The binder covers a mostly helical surface on an SMI1/KNR4 family protein from Pseudomonas, where hydrophobic side chains lie among charged and polar ones, bordered by loops and a strand. The binder is a nanobody (VHH). All structures and binding effects here are computational estimates and would need to be confirmed by experiment.

Target sequence: MSREFFKSIAGEEFFCVGSDILGYSLEDLERIERLYDVRISGQLKSFLLEMGRSDGGLIGDSIIQLYRPSWRIRAHLLFQVDFFSQMQESGNYVFLNKPFVLAWISETQYYFVQTLLADDAIYHYDSNVESVVKTRWDICCFMKSLVSERVGDMKVGVVGNLLEI

Starting nanobody: EVQLVESGGGVVQPGRSLRLSCAASGFTLSDYKVHWVRQAPGKGLEWIGNIKDGGKTHYNPSLKSLVTISRDDSTNTLYLQMNSLRAEDTAIYYCARREPKDPDTHYWGKGTLVTVSS

This is the structural model for those sequences.
């Protein structure tokens, strides 16, 4: 089992939780592309295949909303389209190149990729000021920063599913 | 109790138009962002668009020229107008809303079936 994306963001001390990490199949990715109207490639593809459903407790669902176990397909869809419409209303049209939100912090901070650009860049939307910034991170570096900022003990892993009815 | 009830579905011929309704109860429709979403047989959910608390509408770019969302505040009813219907528009149509203070709570209607068949 080769989990190169996971290994690149987690230190070796976390490799023992690898059995709790869960991703999507290639077939699942095609369904996600159709349902969420996104293009999955590059680091986004690696992330979703290796750990898109669960990180084994490494970061957790308070930051990576994709892992929320109570969210089913309907909740996930409404979240992504609410973001899309919020961006339209705030005039941030130039960043709507098939966006996909990977993290949602404090209900006001959205971290997303523009999947049509295929550049793995993380963009940050702050709903308090209604502005977008292209961060210095790609997906890998963003995830590593979330791991390094973790405080306290390893959390219990939760499992999400973008496709569960 | 928050409820959303869709109606107006049925069998229609290709090329025809159809207007669906979503009757809201337990909340004032104009105070919330409310969405139309559809699911074709054997397919995933597809977002159509929404209408916001100010009456402004937003649409899935791929459907924008085919649909219009409107609202009647006096009857607390949301509408979806669909034009030039095609077989691929066959689906169950839902209206849906999130709870602003509880991101894990959302409300969906039971849906209304539209079948486009010659």

Residues are numbered sequentially along each chain, not by an antibody scheme. Each round mutates the reference, the best design so far, and is judged against it.

Round 1 makes p.Lys56Asn in CDR2, where the lysine forms a salt bridge with target Glu89. Predicted binding is about the same, and the starting design remains the reference. Asn56 makes no lasting contact with the target, which suggests that this salt bridge is worth little, perhaps because binder Lys52 also pairs with Glu89.

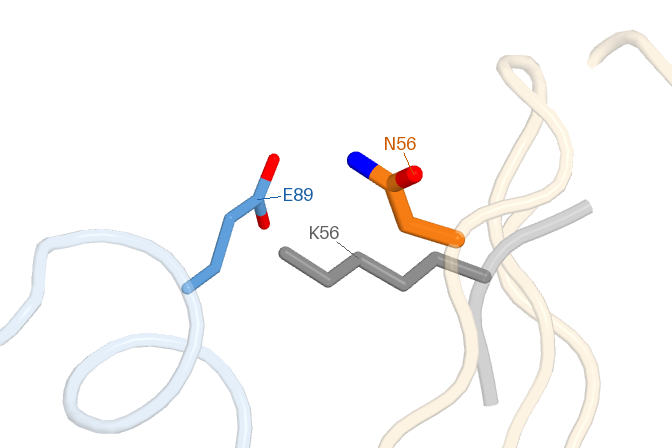
The p.Lys56Asn site beside target Glu89, with the old side chain in gray, the new one in orange and the target in blue. Each close-up shows one of several predicted models, with close polar atoms joined by dashes; the text goes by what most predictions agree on, which may be fewer bonds.

Round 2 combines p.His35Gly in CDR1 with p.Arg98Gln in CDR3. Both original residues rest against target Leu78 and engage Asp82, the histidine through packing and a hydrogen bond, the arginine through a salt bridge. The variant is far less likely to bind, by the model, and is dropped. It has no reliable bound structure. Losing both partners of Leu78 and Asp82 is a plausible cause, but the cost cannot be divided between the mutations.

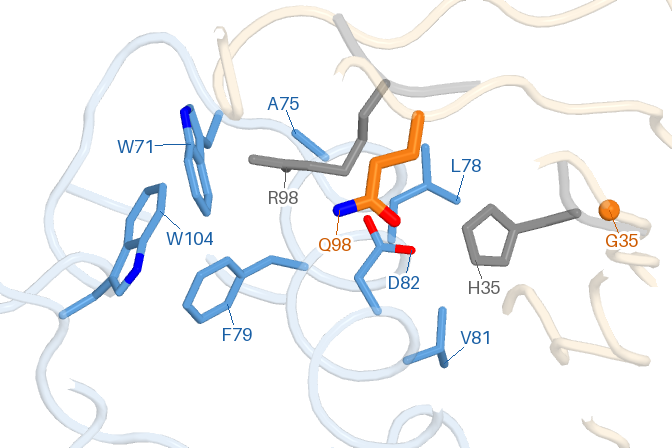
The p.His35Gly and p.Arg98Gln variant laid onto the reference pose, near target Leu78, Phe79 and Asp82.

Round 3 tests p.Lys33Val in CDR1. The lysine makes a salt bridge to target Asp82 and a hydrogen bond to Ser85. The prediction comes out roughly level, so the reference stands. Val33 only grazes Asp82, and binder His35 loses its packing against that residue. Lys33 appears dispensable, possibly because binder Arg98 already offers Asp82 a positive charge.

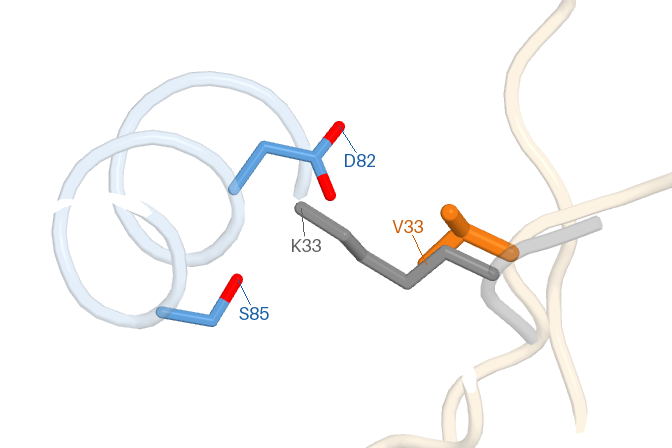
The p.Lys33Val site with target Asp82 and Ser85.

Round 4 pairs p.Lys52Asn in CDR2 with p.Ala96Phe in CDR3. Lys52 lies against target Glu89 and forms a salt bridge with it, while Ala96 touches target Leu78. The pair is predicted to destabilize the complex severely and is not kept. The model cannot place this nanobody with confidence. A phenyl ring may not fit where a methyl group sat, although the lost charge could also matter.

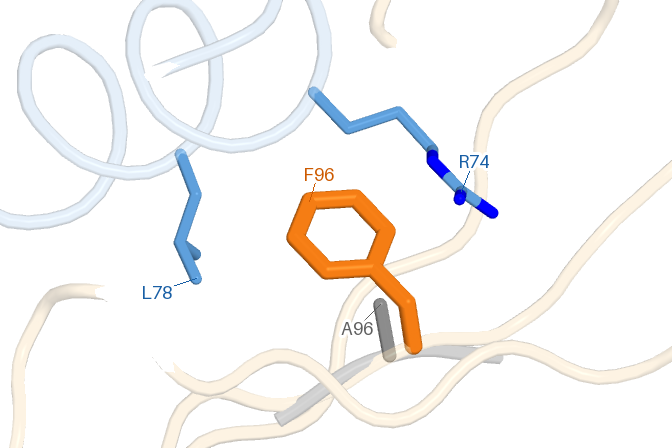
The p.Ala96Phe site with target Arg74 and Leu78.

Round 5 introduces p.Lys33Arg and p.His106Trp. Lys33 bonds to target Asp82 and Ser85, and His106, in CDR3, sits against target Ala75. This is a much poorer predicted binder, and the reference is unchanged. No dependable pose emerges. Both replacements are larger than the originals, so crowding is possible at either site.

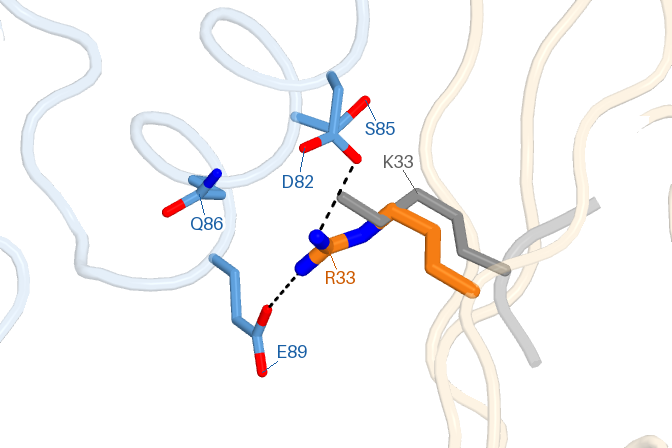
The p.Lys33Arg site with target Asp82, Ser85, Gln86 and Glu89.

Round 6 makes p.His58Gln in CDR2, where the histidine lies across target Ser85 and Gln88. The variant comes out far behind in the prediction and is set aside. Its position on the target is too uncertain for contacts to be read. Glutamine can still form hydrogen bonds, so the flat, compact ring may be what suits this stretch of helix.

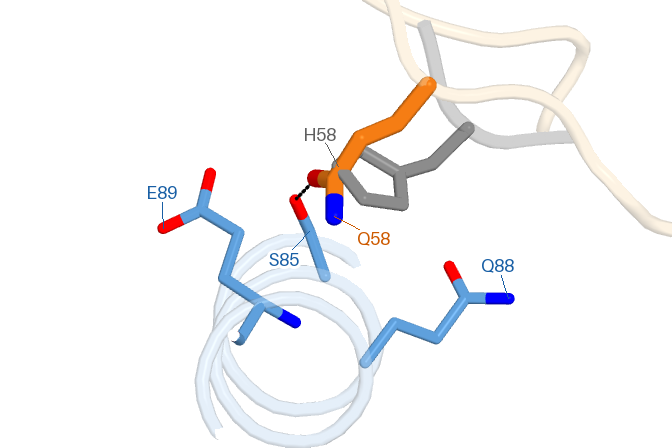
The p.His58Gln site with target Ser85, Gln88 and Glu89.

Round 7 tests p.Arg98Val, replacing the side chain that touches target Leu78 and pairs with Asp82. The variant is predicted to bind more weakly, and Arg98 stays. No trustworthy structure is available, but valine has neither the reach nor the charge for a salt bridge, which probably accounts for the loss.

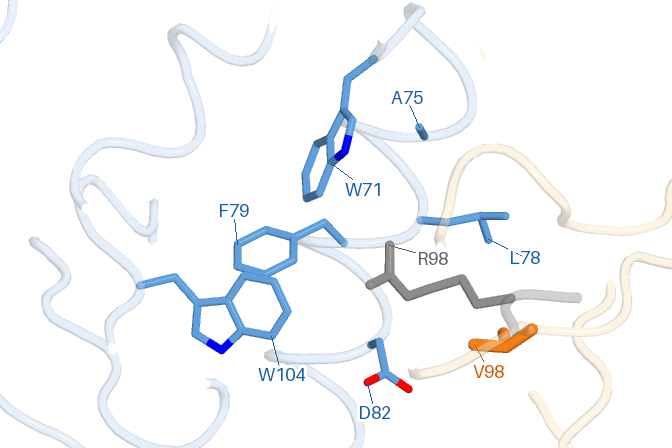
The p.Arg98Val site with target residues including Leu78, Phe79 and Asp82.

Round 8 takes p.His106Trp alone, at the contact with target Ala75. By the model, this nanobody is much less likely to bind, and it is discarded. Its bound arrangement is unresolved, though the indole may simply be too bulky to sit against the helix. This mutation could be enough to explain round 5, which leaves the effect of p.Lys33Arg unknown.

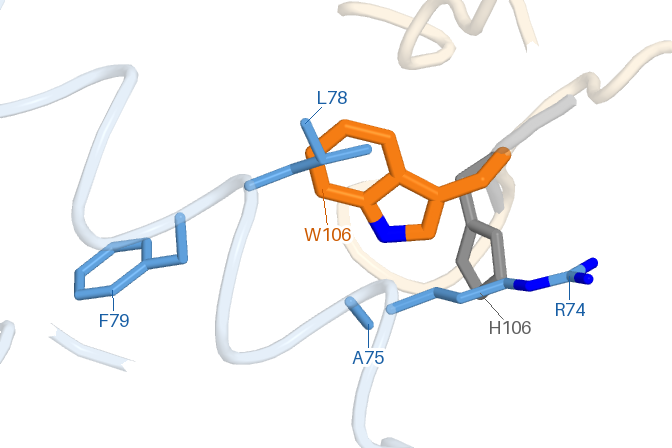
The p.His106Trp site with target Arg74, Ala75, Leu78 and Phe79.

Round 9 combines p.Lys56Tyr with p.Arg98Gly. The original residues form salt bridges with target Glu89 and Asp82, respectively, and Arg98 also meets target Leu78. The result is a poorer predicted binder and is not carried forward. The model settles on no clear pose. Rounds 1 and 7 point to the missing arginine as the likelier cause, but the tyrosine's effect is not isolated.

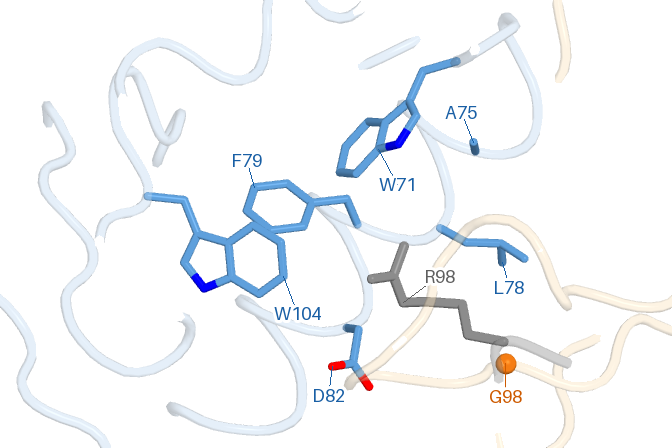
The p.Arg98Gly site with target residues including Trp71, Leu78 and Asp82.

Round 10 makes p.His106Asp, again replacing the ring that rests on target Ala75. The variant is predicted to bind far more tightly and becomes the reference. Asp106 now lies against target Leu78. A smaller side chain may fit more easily here, and its negative charge may complement nearby target Arg74, although no salt bridge between them is seen.

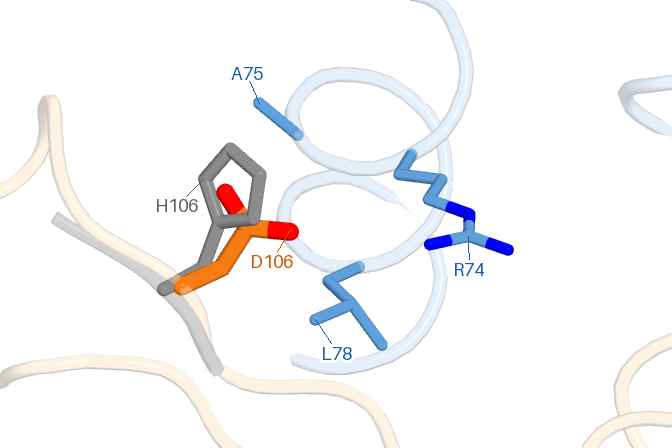
The p.His106Asp site with target Arg74, Ala75 and Leu78.

Round 11 tests p.Asp106Glu, adding a methylene to the side chain that contacts target Leu78. Predicted binding hardly changes, so Asp106 is retained. Glu106 reaches both Ala75 and Leu78 on the target without evident benefit. The likeness of the two acids suggests that charge matters more than exact length.

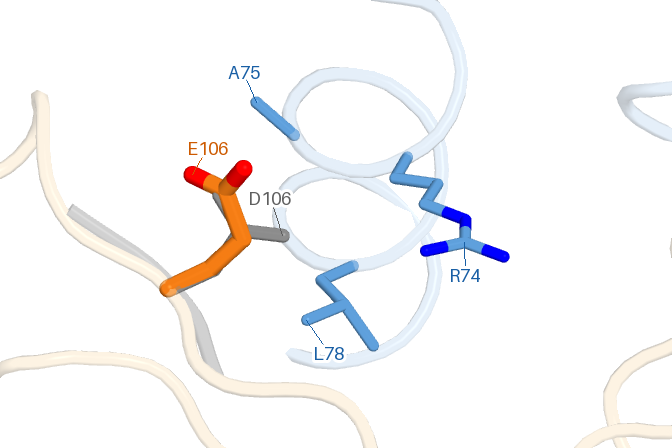
The p.Asp106Glu site with target Arg74, Ala75 and Leu78.

Round 12 makes p.Asp104Asn in CDR3, where the aspartate hydrogen-bonds to Ser70 and Trp71 in a target loop. The variant comes out behind in the prediction and is dropped. Asn104 keeps both bonds and also presses against Ser70, but binder Pro103 loses contact with target Trp104, and binder Asp106 with target Leu78. The charged carboxylate may anchor CDR3 better than a neutral amide, perhaps helped by nearby target Arg68.

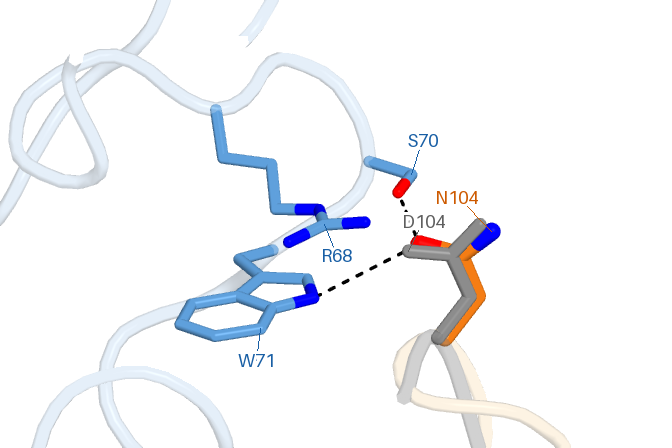
The p.Asp104Asn site with target Arg68, Ser70 and Trp71.

Round 13 pairs p.Lys52Arg with p.Lys56Asn. In the current reference, Lys52 packs and forms a salt bridge with target Glu89, which Lys56 only brushes. The pair is predicted to stabilize the complex, and both mutations enter the reference. Arg52 lies against Glu89 without the salt bridge, Asn56 contacts and hydrogen-bonds to Glu89, and binder His58 gains its own hydrogen bond to it. This network may suit the glutamate better than the lysines did. Since p.Lys56Asn was neutral in round 1, the gain could come from Arg52, the combination or the changed background.

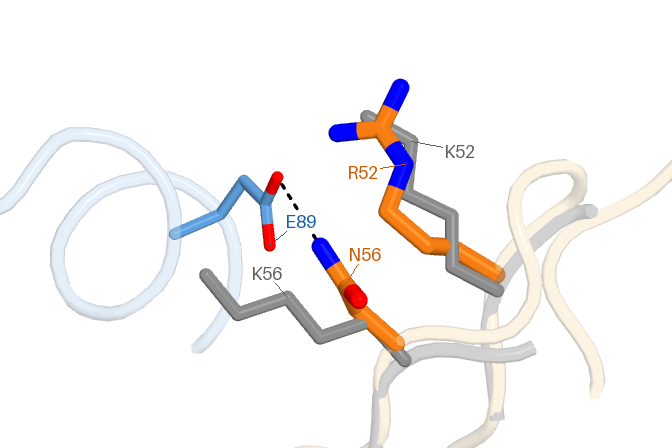
The p.Lys52Arg and p.Lys56Asn sites around target Glu89.

Round 14 tests p.Asp104Phe, at the residue that hydrogen-bonds to target Ser70 and Trp71. The variant is predicted to bind much more weakly, and Asp104 stays. Phe104 touches Ser70 but makes neither bond. Together with round 12, this suggests that removing the charge is costly and removing the hydrogen bonds as well is costlier, though the ring's bulk may contribute.

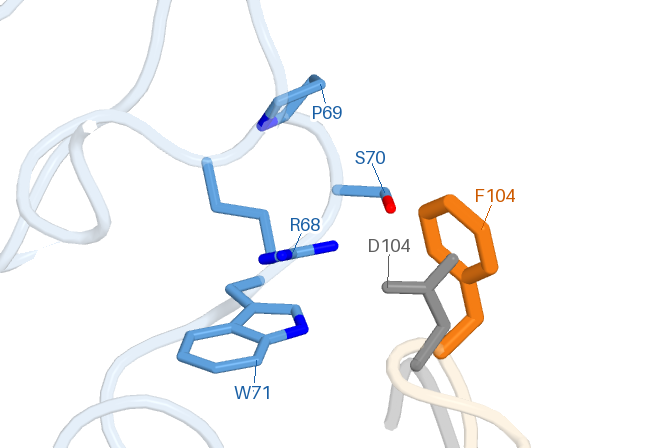
The p.Asp104Phe site with target Arg68, Pro69, Ser70 and Trp71.

Round 15 makes p.Tyr59Phe in CDR2, where the binder's backbone hydrogen-bonds to target Gln88. The variant is about as likely to bind, by the model, and the reference keeps Tyr59. Phe59 makes the same bond, as expected for an interaction that does not use the side-chain hydroxyl.

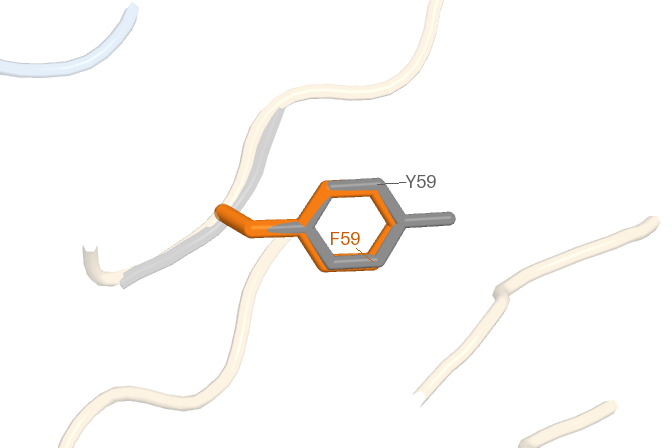
The p.Tyr59Phe site, with no target residue close enough to be drawn.

Round 16 combines p.His58Ser with p.Asp106Phe. His58 covers target Ser85, Gln88 and Glu89 and hydrogen-bonds to the glutamate, while Asp106 meets target Leu78. The variant falls far behind in the prediction and is rejected. Ser58 still touches Ser85 and bonds to Gln88, Phe106 spreads over target Trp71, Ala75 and Leu78, and binder Lys33 gains a hydrogen bond to Ser85. However, the binder loses the packing of Asn56 against Glu89, the backbone bond from Tyr59 to Gln88, and the contact of Arg98 with target Phe79. Either mutation could be responsible, since rounds 6 and 8 disfavor both losing the ring at position 58 and placing a large aromatic at 106.

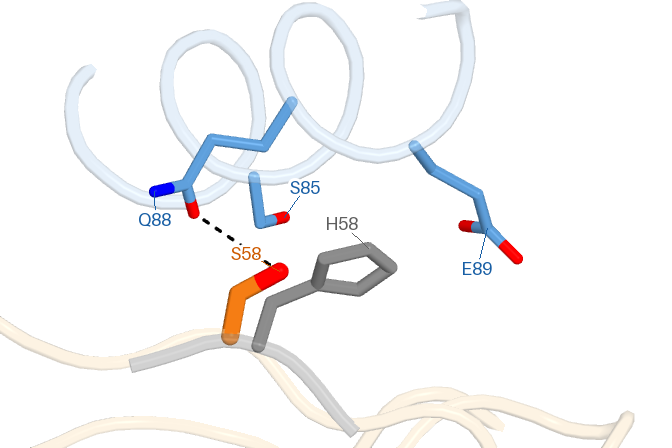
The p.His58Ser site with target Ser85, Gln88 and Glu89.

Round 17 introduces p.Arg52Asn and p.Arg98Ala. Arg52 rests on target Glu89, and Arg98 runs along target Leu78, Phe79 and Asp82, forming a salt bridge with the last. This is a far poorer predicted binder, so both arginines remain. Asn52 hydrogen-bonds to Glu89, but binder Asn56 lets go of that residue and His58 loses its bond to it. Ala98 reaches only Leu78. New contacts from binder Lys101 to target Glu107 and binder Pro103 to target Trp71 apparently cannot offset the losses around Asp82 and Glu89, whose separate costs are unknown.

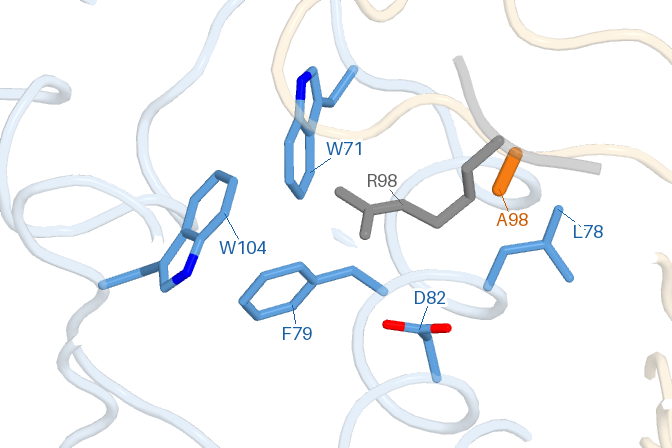
The p.Arg98Ala site with target residues including Leu78, Phe79 and Asp82.

Round 18 makes p.Lys33Val in the current reference, where the lysine forms a salt bridge with target Asp82. The variant comes out ahead in the prediction and becomes the reference. Val33 scarcely reaches Asp82, but binder Arg52 now forms a salt bridge with it, hydrogen-bonds to target Ser85 and lies against Gln86. Binder His58 loses its contact with Ser85. The shorter, neutral valine probably lets Arg52 move into the space the lysine held. That would explain why the same mutation makes little predicted difference in round 3, where position 52 is a lysine.

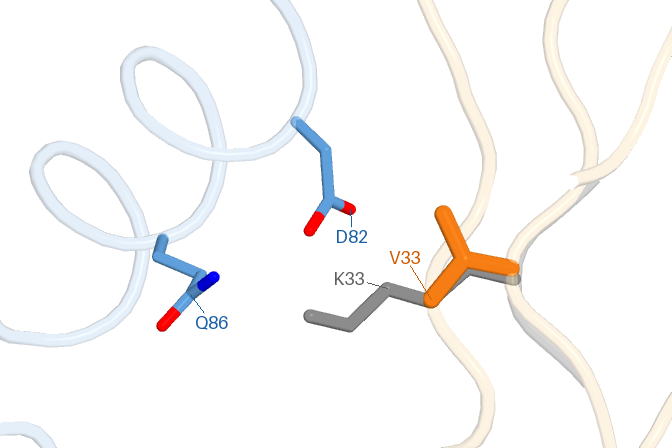
The p.Lys33Val site with target Asp82 and Gln86.

The best design overall is the round 18 variant, carrying p.Lys33Val, p.Lys52Arg, p.Lys56Asn and p.His106Asp. It is a far better predicted binder than the starting nanobody, and its interface is modelled with confidence.

Final nanobody: EVQLVESGGGVVQPGRSLRLSCAASGFTLSDYVVHWVRQAPGKGLEWIGNIRDGGNTHYNPSLKSLVTISRDDSTNTLYLQMNSLRAEDTAIYYCARREPKDPDTDYWGKGTLVTVSS

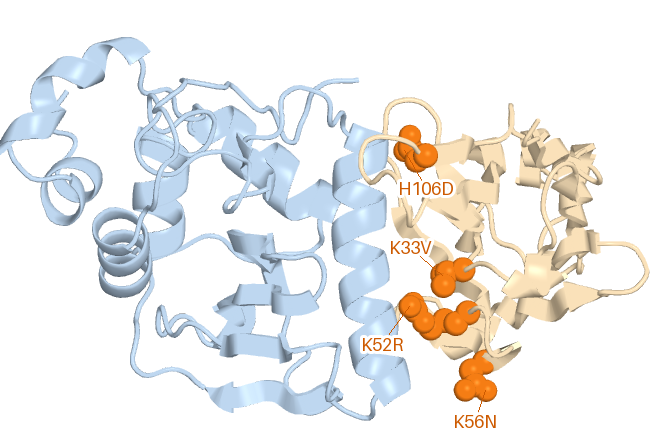
The whole final complex, with the target in pale blue, the binder in pale orange and the side chains that differ from the start as orange spheres.

The predictions favor a binder that covers the hydrophobic face of the target helix and supplies partners for the polar groups around it. Framework residues provide much of the cover: binder Leu45 meets target Leu77, Trp47 meets Val81, Phe84 and Ser85, Pro61 meets Phe84, and Trp108 meets Arg74 and Leu78. None of these is mutated, so their roles are inferred from the modelled structure alone.

In the binder's CDR3, the model prefers an acid at 106, either aspartate or glutamate, an aspartate at 104 for target Ser70 and Trp71, and an arginine at 98 to lie along target Leu78 and Phe79 and pair with Asp82. In CDR2 it favors Arg52, Asn56 and His58 together around target Glu89, and in that setting a small, neutral valine at CDR1 position 33, which appears to let Arg52 reach Asp82. Binder His35 and Ala96 seem worth keeping against Leu78, though the evidence comes only from paired mutations, while the hydroxyl of Tyr59 looks optional. The predictions argue against large aromatics at binder positions 104 and 106, against neutralizing Asp104, and against giving up the ring of His58 or the length and charge of Arg98.